Q: The target is the co-chaperone DjlA N-terminal domain-containing protein from Myxococcota, and the binder is a nanobody. Both are numbered sequentially along the chain shown. Every structure and binding outcome discussed here is computed by a structure prediction model, not measured.
Target sequence: MALPPQSIIALQAVKLTHDELLALAGSARVMVFADGEFSEGEVAIVERMGEELGLDDLRWRAIWKEAREAFAADRSALEAAAAVARPEAQEVIYEQLYVLATDGTIVDAEWDILEWLDETWRARGDG
Starting nanobody, the first reference: QVQLVESGGGLVQPGGSLRLSCAASGSIDMILRMGWYRQAPGEQRESVASMSIAGRADYADSVKGRFTISRDNAKNTVALQMNSLKPEDTAVYYCHATILRNSVSIDYWGQGTQVTVSS

Folding the sequences together gives this model.
């Protein structure tokens, strides 16, 4: 089972770079569709995530579209998130994905993705 | 197209051991979870053991301490070491995998391999 985020308040103060936002959007898209049922919910999820990150709605939707076009495969989206090196950015990304996994019915695929990402960051850095 | 091929089933005396293997082949992006289910005649298929892509193993209570699951992510294989086998372990064992493709997770099943523990 994936570990919960360490601190929500501290993570909300972190600004993500453009590449970090692309990685978040790509991996969030994979999380949203992992069970094949949430196509109608995507708009609401995108809007909520943008509000939590403090992003303008139009800007965030453009980043979401850019991520969709940039990542041809789910692995490429998830590897982009795994390539994020800043620990504070990793924590923001993990928190947002964790919220997606716990919002509504919990799906094993979402937990497996979170566990993989956490372990991959640990394996590539000092954890 | 994905195929799961099991091997290693057979007949064994109570207290014996068997090792099951399963290999996944085909057009595979990421295998999120691989594992084993079993089904005895007239019963529902039940989870036996599974391992996530991160390496976390989950076991049914009835097999904990007797069965060990292992996974090789590079070869897309999973194995189940079954020790201290009991007659109630008699079932068809199915390899199972959850595979992520085009942002959708899809469950795949092998054809099954018979394990018989003679009483």
């Amino acid at each position: 089972m994936a570990l919960p985020p360490q601190s929500i308040i501290a993570l909300q103060a972190v600004k993500l770079t453009h590449d970090e936002l692309l990685a978040l959007a790509g991996s969030a898209r994979v999380m949203v569709f992992a069970d094949g049922e949430f196509s109608e919910g995507e708009v609401a999820i995108v809007e909520r995530m943008g509000e939590e990150l403090g992003l303008d709605d139009l800007r965030w939707r453009a980043i979401w579209k850019e991520a969709r076009e940039a990542f041809a495969a789910d692995r490429s989206a998830l590897e982009a998130a795994a390539a994020v090196a800043r620990p504070e950015a990793q924590e923001v990304i993990y928190e947002q994905l964790y919220v997606l996994a716990t919002d509504g019915t919990i799906v094993d695929a979402e937990w497996d993705i979170l566990e993989w990402l956490d372990e991959t960051w640990r394996a590539r850095g000092d954890g | 197209q994905v195929q799961l091929v099991e091997s290693g089933g057979g007949l064994v005396q109570p207290g014996g051991s068997l090792r099951l293997s399963c290999a996944a082949s085909g057009s595979i992006d990421m295998i999120l979870r691989m594992g084993w289910y079993r089904q005895a005649p007239g019963e529902q298929r039940e989870s036996v053991a599974s391992m996530s892509i991160a390496g976390r193993a989950d076991y049914a209570d009835s097999v904990k301490g007797r069965f060990t699951i292992s996974r090789d992510n590079a070869k897309n294989t999973v194995a189940l070491q079954m020790n201290s086998l009991k007659p109630e372990d008699t079932a068809v064992y199915y390899c199972h995998a959850t595979i992520l493709r085009n942002s959708v997770s899809i469950d795949y099943w092998g054809q099954g391999t018979q394990v018989t523990v003679s009483s």
The first mutant carries L100→Y/S105→I, both in CDR3. What does the pair do?

A: It is predicted to weaken binding, so the starting sequence stays the reference. The model places neither the old nor the new side chains confidently against the target, so there are no contacts to explain the loss. Larger side chains are evidently not enough by themselves to settle this loop.

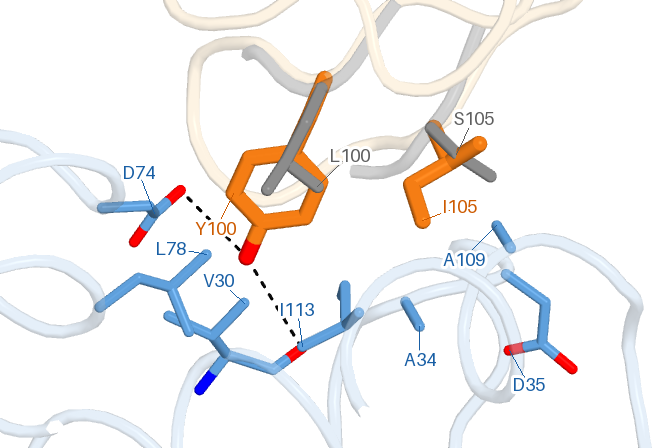
Close-up of L100→Y/S105→I near target V30, A34, L78 and A109, with the old side chains in gray, the new ones in orange and the target's residues in blue. Here and below, any dashes link polar atoms that lie close in one sampled model; only those that persist from model to model count as bonds in the text.

Q: The next mutant returns to the starting sequence and makes S52→A in CDR2 and S103→N in CDR3. How does it fare?

A: The predicted effect is strongly positive, and this mutant becomes the reference. The starting sequence had no confident pose; now A52 sits against target D112, while N103 lies against V30, F71, S76 and A77. The N103 side chain also hydrogen-bonds to the backbone of F71, R75 and A77. Asparagine's longer, polar amide probably suits that exposed backbone better than serine does, though the two edits came together and can't be credited separately.

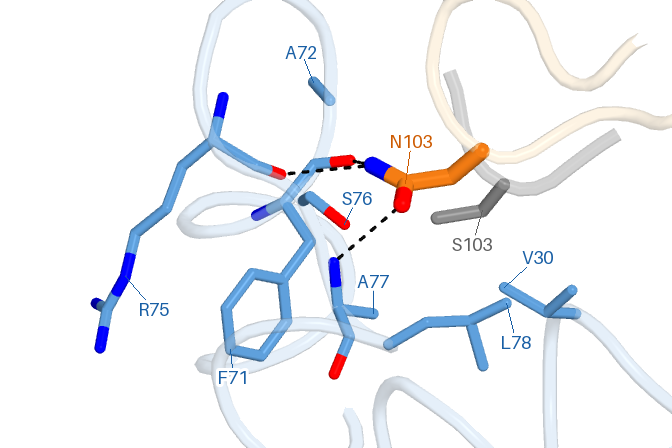
Close-up of S103→N, with the old binder laid onto the new pose, near target F71, R75, S76 and A77.

Q: On that reference, consider I53→M in CDR2 with T98→D/N103→D in CDR3.

A: A large predicted loss; the reference is unchanged. In it, I53 packs against target W116, T98 only grazes A109, and N103 makes its backbone hydrogen bonds. None of these contacts survives with confidence. N103→D is a plausible contributor, since it trades a neutral amide for a negative charge at nearly the same size, but three edits changed at once.

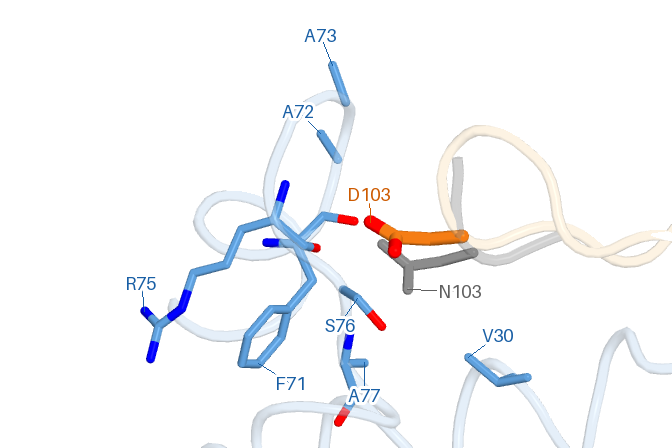
Close-up of N103→D, laid onto the earlier design's pose, near target F71, R75, S76 and A77.

Q: What about M30→F in CDR1 with I99→S/V104→I in CDR3?

A: This mutant is far inferior by the score, and the reference stands. M30 had been lying against target L78 and W116, whereas I99 had no steady contact and V104 merely brushed F33. The new pose is not confident at any of the three. Two of the replaced residues did little at the interface, so the contacts don't really explain the size of the drop.

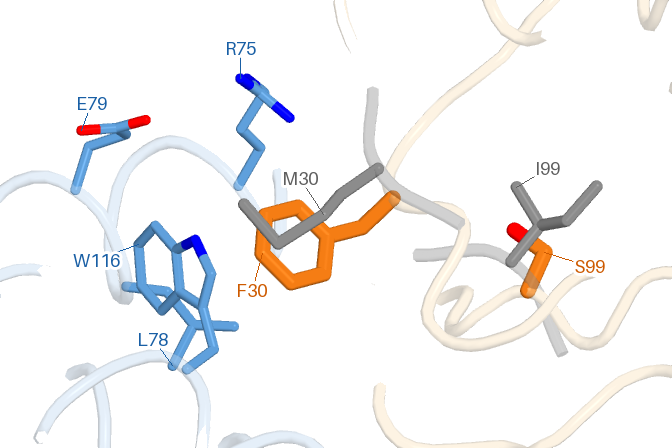
Close-up of M30→F/I99→S near target R75, L78, E79 and W116.

Q: Now M30→W, I53→R and S105→I, one edit in each CDR.

A: Affinity is expected to fall sharply, leaving the reference as it was. M30 and I53 both rest on target W116, with M30 also touching L78; S105 has only light contact with F33 and A109. All of that is lost from the confident prediction. Putting a charged arginine where I53 meets an aromatic surface may hurt, but the set doesn't separate it from the bulkier tryptophan or the isoleucine.

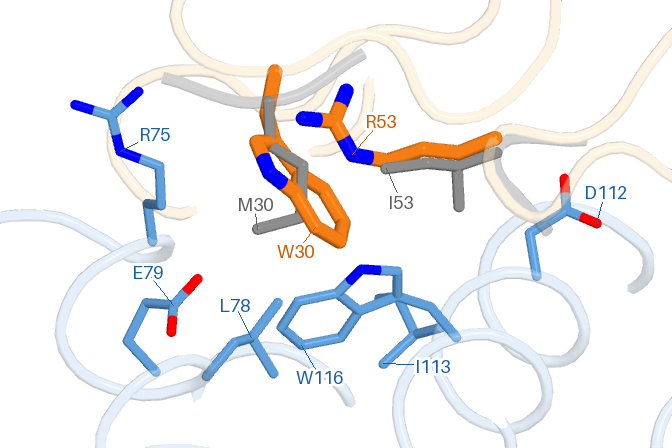
Close-up of M30→W/I53→R near target L78, D112, I113 and W116.

Q: The following mutant pairs L32→R in CDR1 with A52→S in CDR2, the second restoring the starting residue.

A: Binding is predicted to be much weaker, and the reference holds. L32 packs on target I113, and A52 on D112; neither contact is kept with any confidence. A charged arginine is a poor match for a greasy neighbor like I113, which may account for part of the loss. How much the return to serine matters can't be told from this pair.

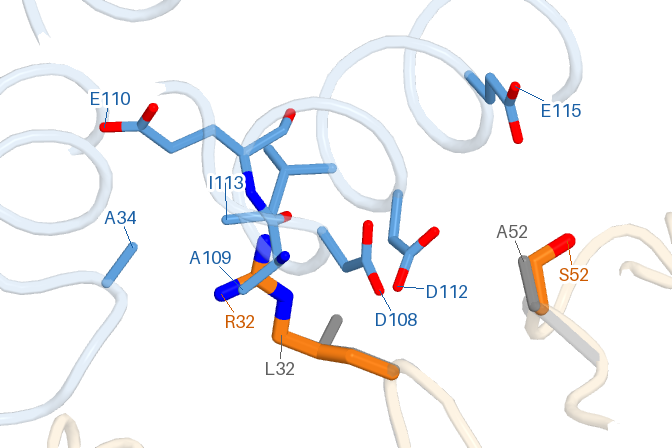
Close-up of L32→R/A52→S, laid onto the earlier design's pose, near target D112, I113 and E115.

Q: Back in CDR3, L100→Y/N102→F adds two aromatic rings.

A: The predicted effect is strongly negative, so the reference does not move. L100 had packed on target L78, and N102 had made slight contact with F71, A72 and A73. With both rings in place the model no longer settles on a pose. Extra bulk in the loop may need support from its neighbors, but the contacts alone can't show that.

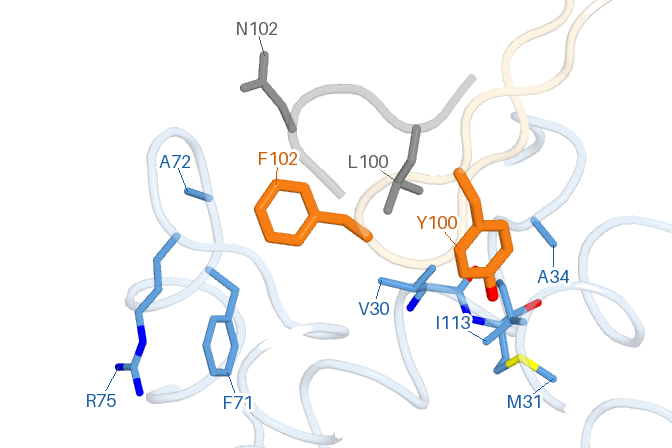
Close-up of L100→Y/N102→F, laid onto the earlier design's pose, near target V30, F71, A72 and R75.

Q: Suppose CDR3 takes N102→Y/N103→T/S105→L instead.

A: Another large predicted loss, with no change of reference. N102 and S105 touch the target only lightly, but N103 supplies packing and the hydrogen bonds to the backbone of F71, R75 and A77. Threonine is shorter and has no amide, so it probably can't replace that network. The tyrosine and leucine may also contribute.

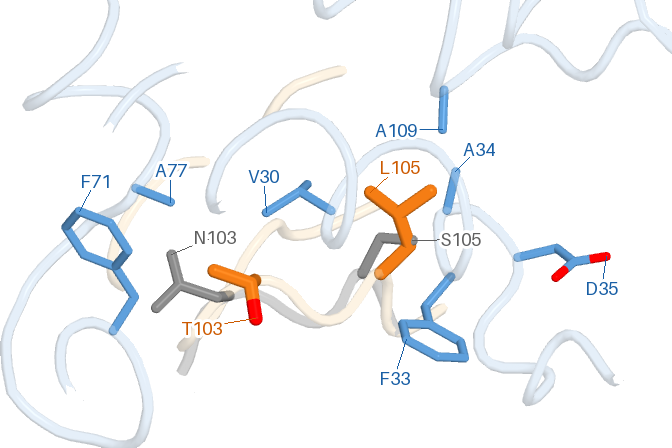
Close-up of N103→T/S105→L, laid onto the earlier design's pose, near target V30, F71, A77 and A109.

Q: Then L100→Y/N102→F/S105→I, again all in CDR3 and on the same reference.

A: This one is superior by the score, a plain predicted gain, and it becomes the new reference. Y100 now packs on target V30, S76 and L78, and hydrogen-bonds to S76 and to the backbone of A77 and L78. F102 lies against D74, and I105 against V30, A34 and A109; A52 loses its contact with D112. The same two aromatic edits without S105→I were strongly unfavorable, so the isoleucine makes the difference in this setting, probably by giving the loop a nonpolar anchor.

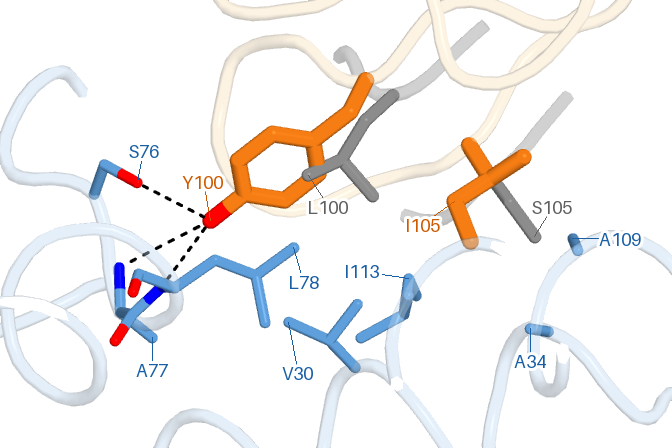
Close-up of L100→Y/S105→I near target V30, A34, L78 and A109.

Q: Starting from that new reference, what follows from I53→P in CDR2 with Y100→R/F102→V in CDR3?

A: Predicted affinity drops steeply, and the reference is retained. The mutant gives up I53's packing on target W116, Y100's packing and hydrogen bonds around S76 to L78, and F102's contact with D74, with no confident pose in exchange. Arginine brings charge but no aromatic ring to position 100, a likely handicap, though the other two edits may share the blame.

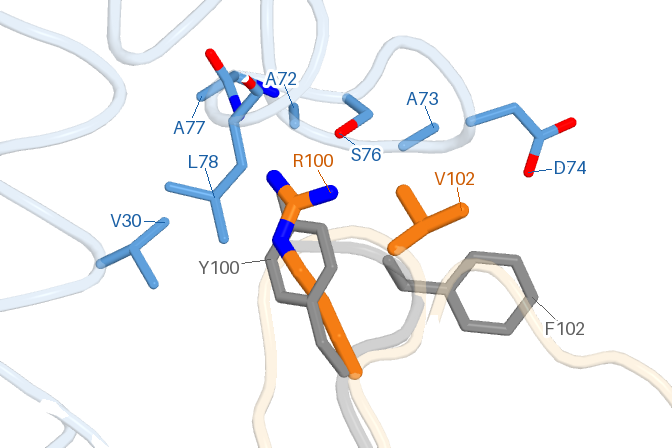
Close-up of Y100→R/F102→V, laid onto the earlier design's pose, near target V30, D74, S76 and L78.

Q: And T98→K/N103→S/I105→S, which puts serine back at two CDR3 positions?

A: It is expected to reduce affinity greatly; the reference remains. T98 contributes little beyond a light touch on target A109. N103 and I105 matter more: one hydrogen-bonds to the backbone of F71, R75 and A77, the other packs on V30, A34 and A109. Serine is too small to fill either role well, and I105→S alone would recreate the aromatic pair that already fared badly without isoleucine.

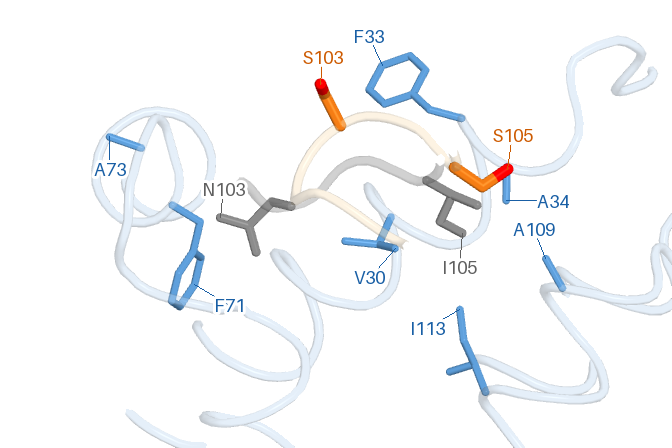
Close-up of N103→S/I105→S, laid onto the earlier design's pose, near target V30, A34, F71 and A109.

Q: Next, M30→F in CDR1 with Y100→L/N103→S in CDR3.

A: Much weaker binding is predicted, and the reference is kept, but here the contacts can be compared. F30 still packs on target L78 and W116 and adds R75. L100 keeps V30 and L78 but has none of tyrosine's hydrogen bonds, and S103 only skims R29, F33 and F71. The lost polar contacts in CDR3 are the likelier cause, since packing at position 30 persists.

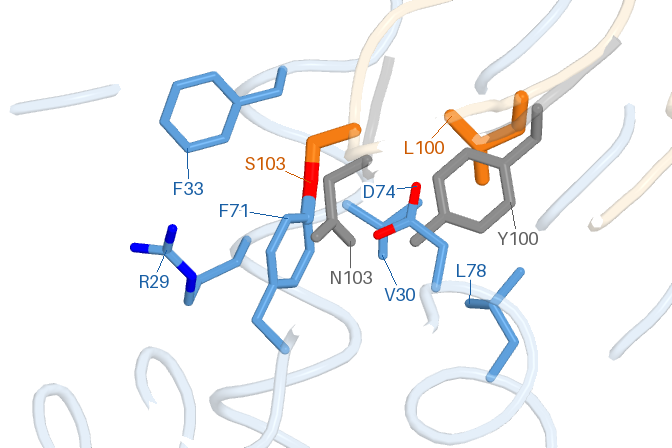
Close-up of Y100→L/N103→S, with the old binder laid onto the new pose, near target V30, F33, F71 and L78.

Q: A smaller set now: F102→V/I105→K.

A: By the score it is far inferior, so the reference stays put. F102's packing on target D74 and I105's on V30, A34 and A109 both disappear from the confident prediction. A charged lysine suits that nonpolar patch poorly, which is a reasonable partial explanation; the effect of valine isn't isolated.

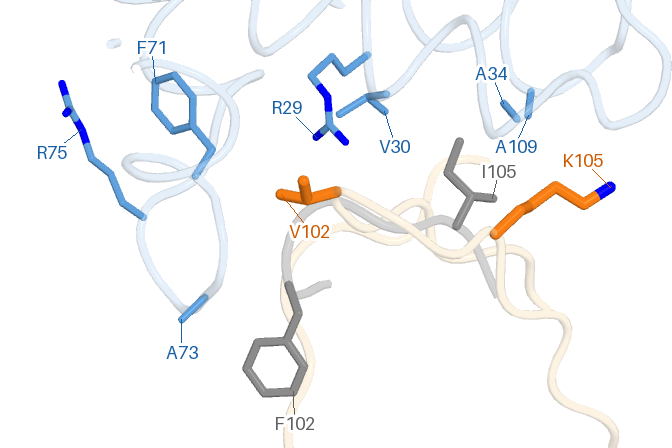
Close-up of F102→V/I105→K, laid onto the earlier design's pose, near target V30, A34, A73 and A109.

Q: How about one edit per CDR: M30→L, R56→P and F102→W?

A: A severe predicted loss, and the reference is unaltered. R56 forms salt bridges with target D112 and E115, and proline has no charge to replace them. M30's packing on L78 and W116 and F102's on D74 also go. The missing charge is the clearest chemical deficit, but not a proven sole cause.

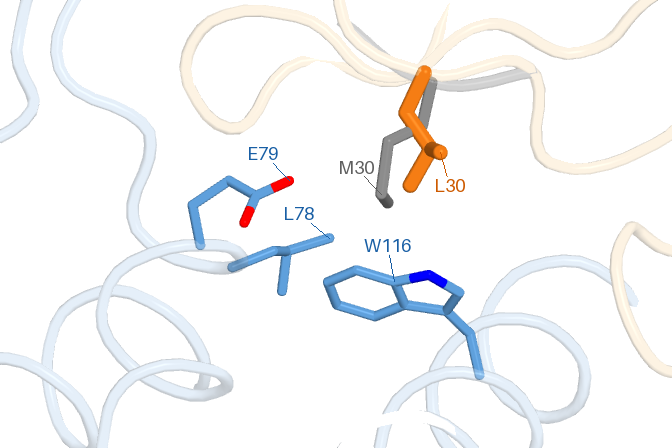
Close-up of M30→L, laid onto the earlier design's pose, near target L78, E79 and W116.

Q: Last, T98→V/F102→M/N103→D, all in CDR3.

A: The model predicts binding to weaken markedly, and the reference survives. T98 had little to lose, but F102 leaves target D74 and N103 gives up its hydrogen bonds to the backbone of F71, R75 and A77. As in the earlier mutant with N103→D, a negative charge replaces the neutral amide, and again other edits accompany it.

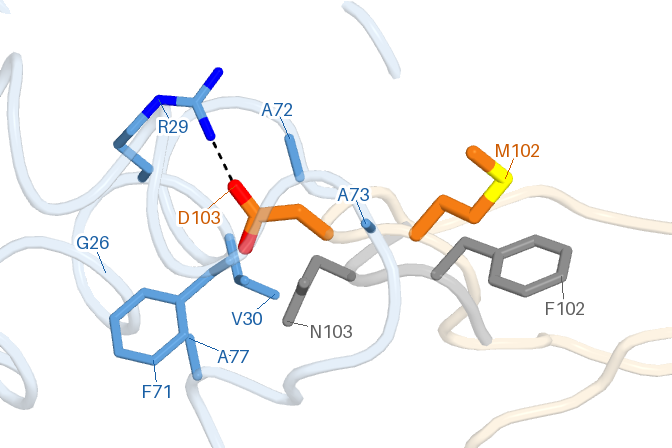
Close-up of F102→M/N103→D near target F71, A72, A73 and A77.

Q: Which sequence is the overall best, then?

A: The one carrying S52→A/L100→Y/N102→F/S103→N/S105→I, with a large predicted gain over the start and a moderately confident interface.
Final nanobody: QVQLVESGGGLVQPGGSLRLSCAASGSIDMILRMGWYRQAPGEQRESVASMAIAGRADYADSVKGRFTISRDNAKNTVALQMNSLKPEDTAVYYCHATIYRFNVIIDYWGQGTQVTVSS

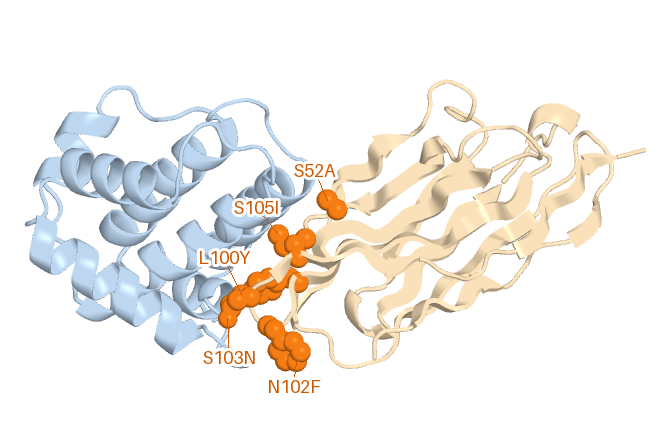
The whole final complex, with the target in pale blue, the binder in pale orange and the side chains that differ from the start as orange spheres.

Q: What does this target want from a binder?

A: The predictions favor a CDR3 that combines polar and nonpolar contacts. Position 103 wants asparagine, whose side chain reaches the backbone of target F71, R75 and A77; serine, threonine and aspartate all appear only in losing mutants, always with other edits. Position 105 favors isoleucine against V30, A34 and A109, but only in the right company, as it didn't help the starting sequence. Tyrosine at 100 and phenylalanine at 102 likewise pay off only with that isoleucine.

Elsewhere, keep nonpolar side chains at M30 and I53 for target W116 and at L32 for I113, and positive charge at R33 and R56 for the acidic D112, with R56 also reaching E115. R33 was never varied, so its role rests on contacts alone. Avoid charge at the nonpolar positions and loss of charge at R56, remembering that these warnings come from combined edits.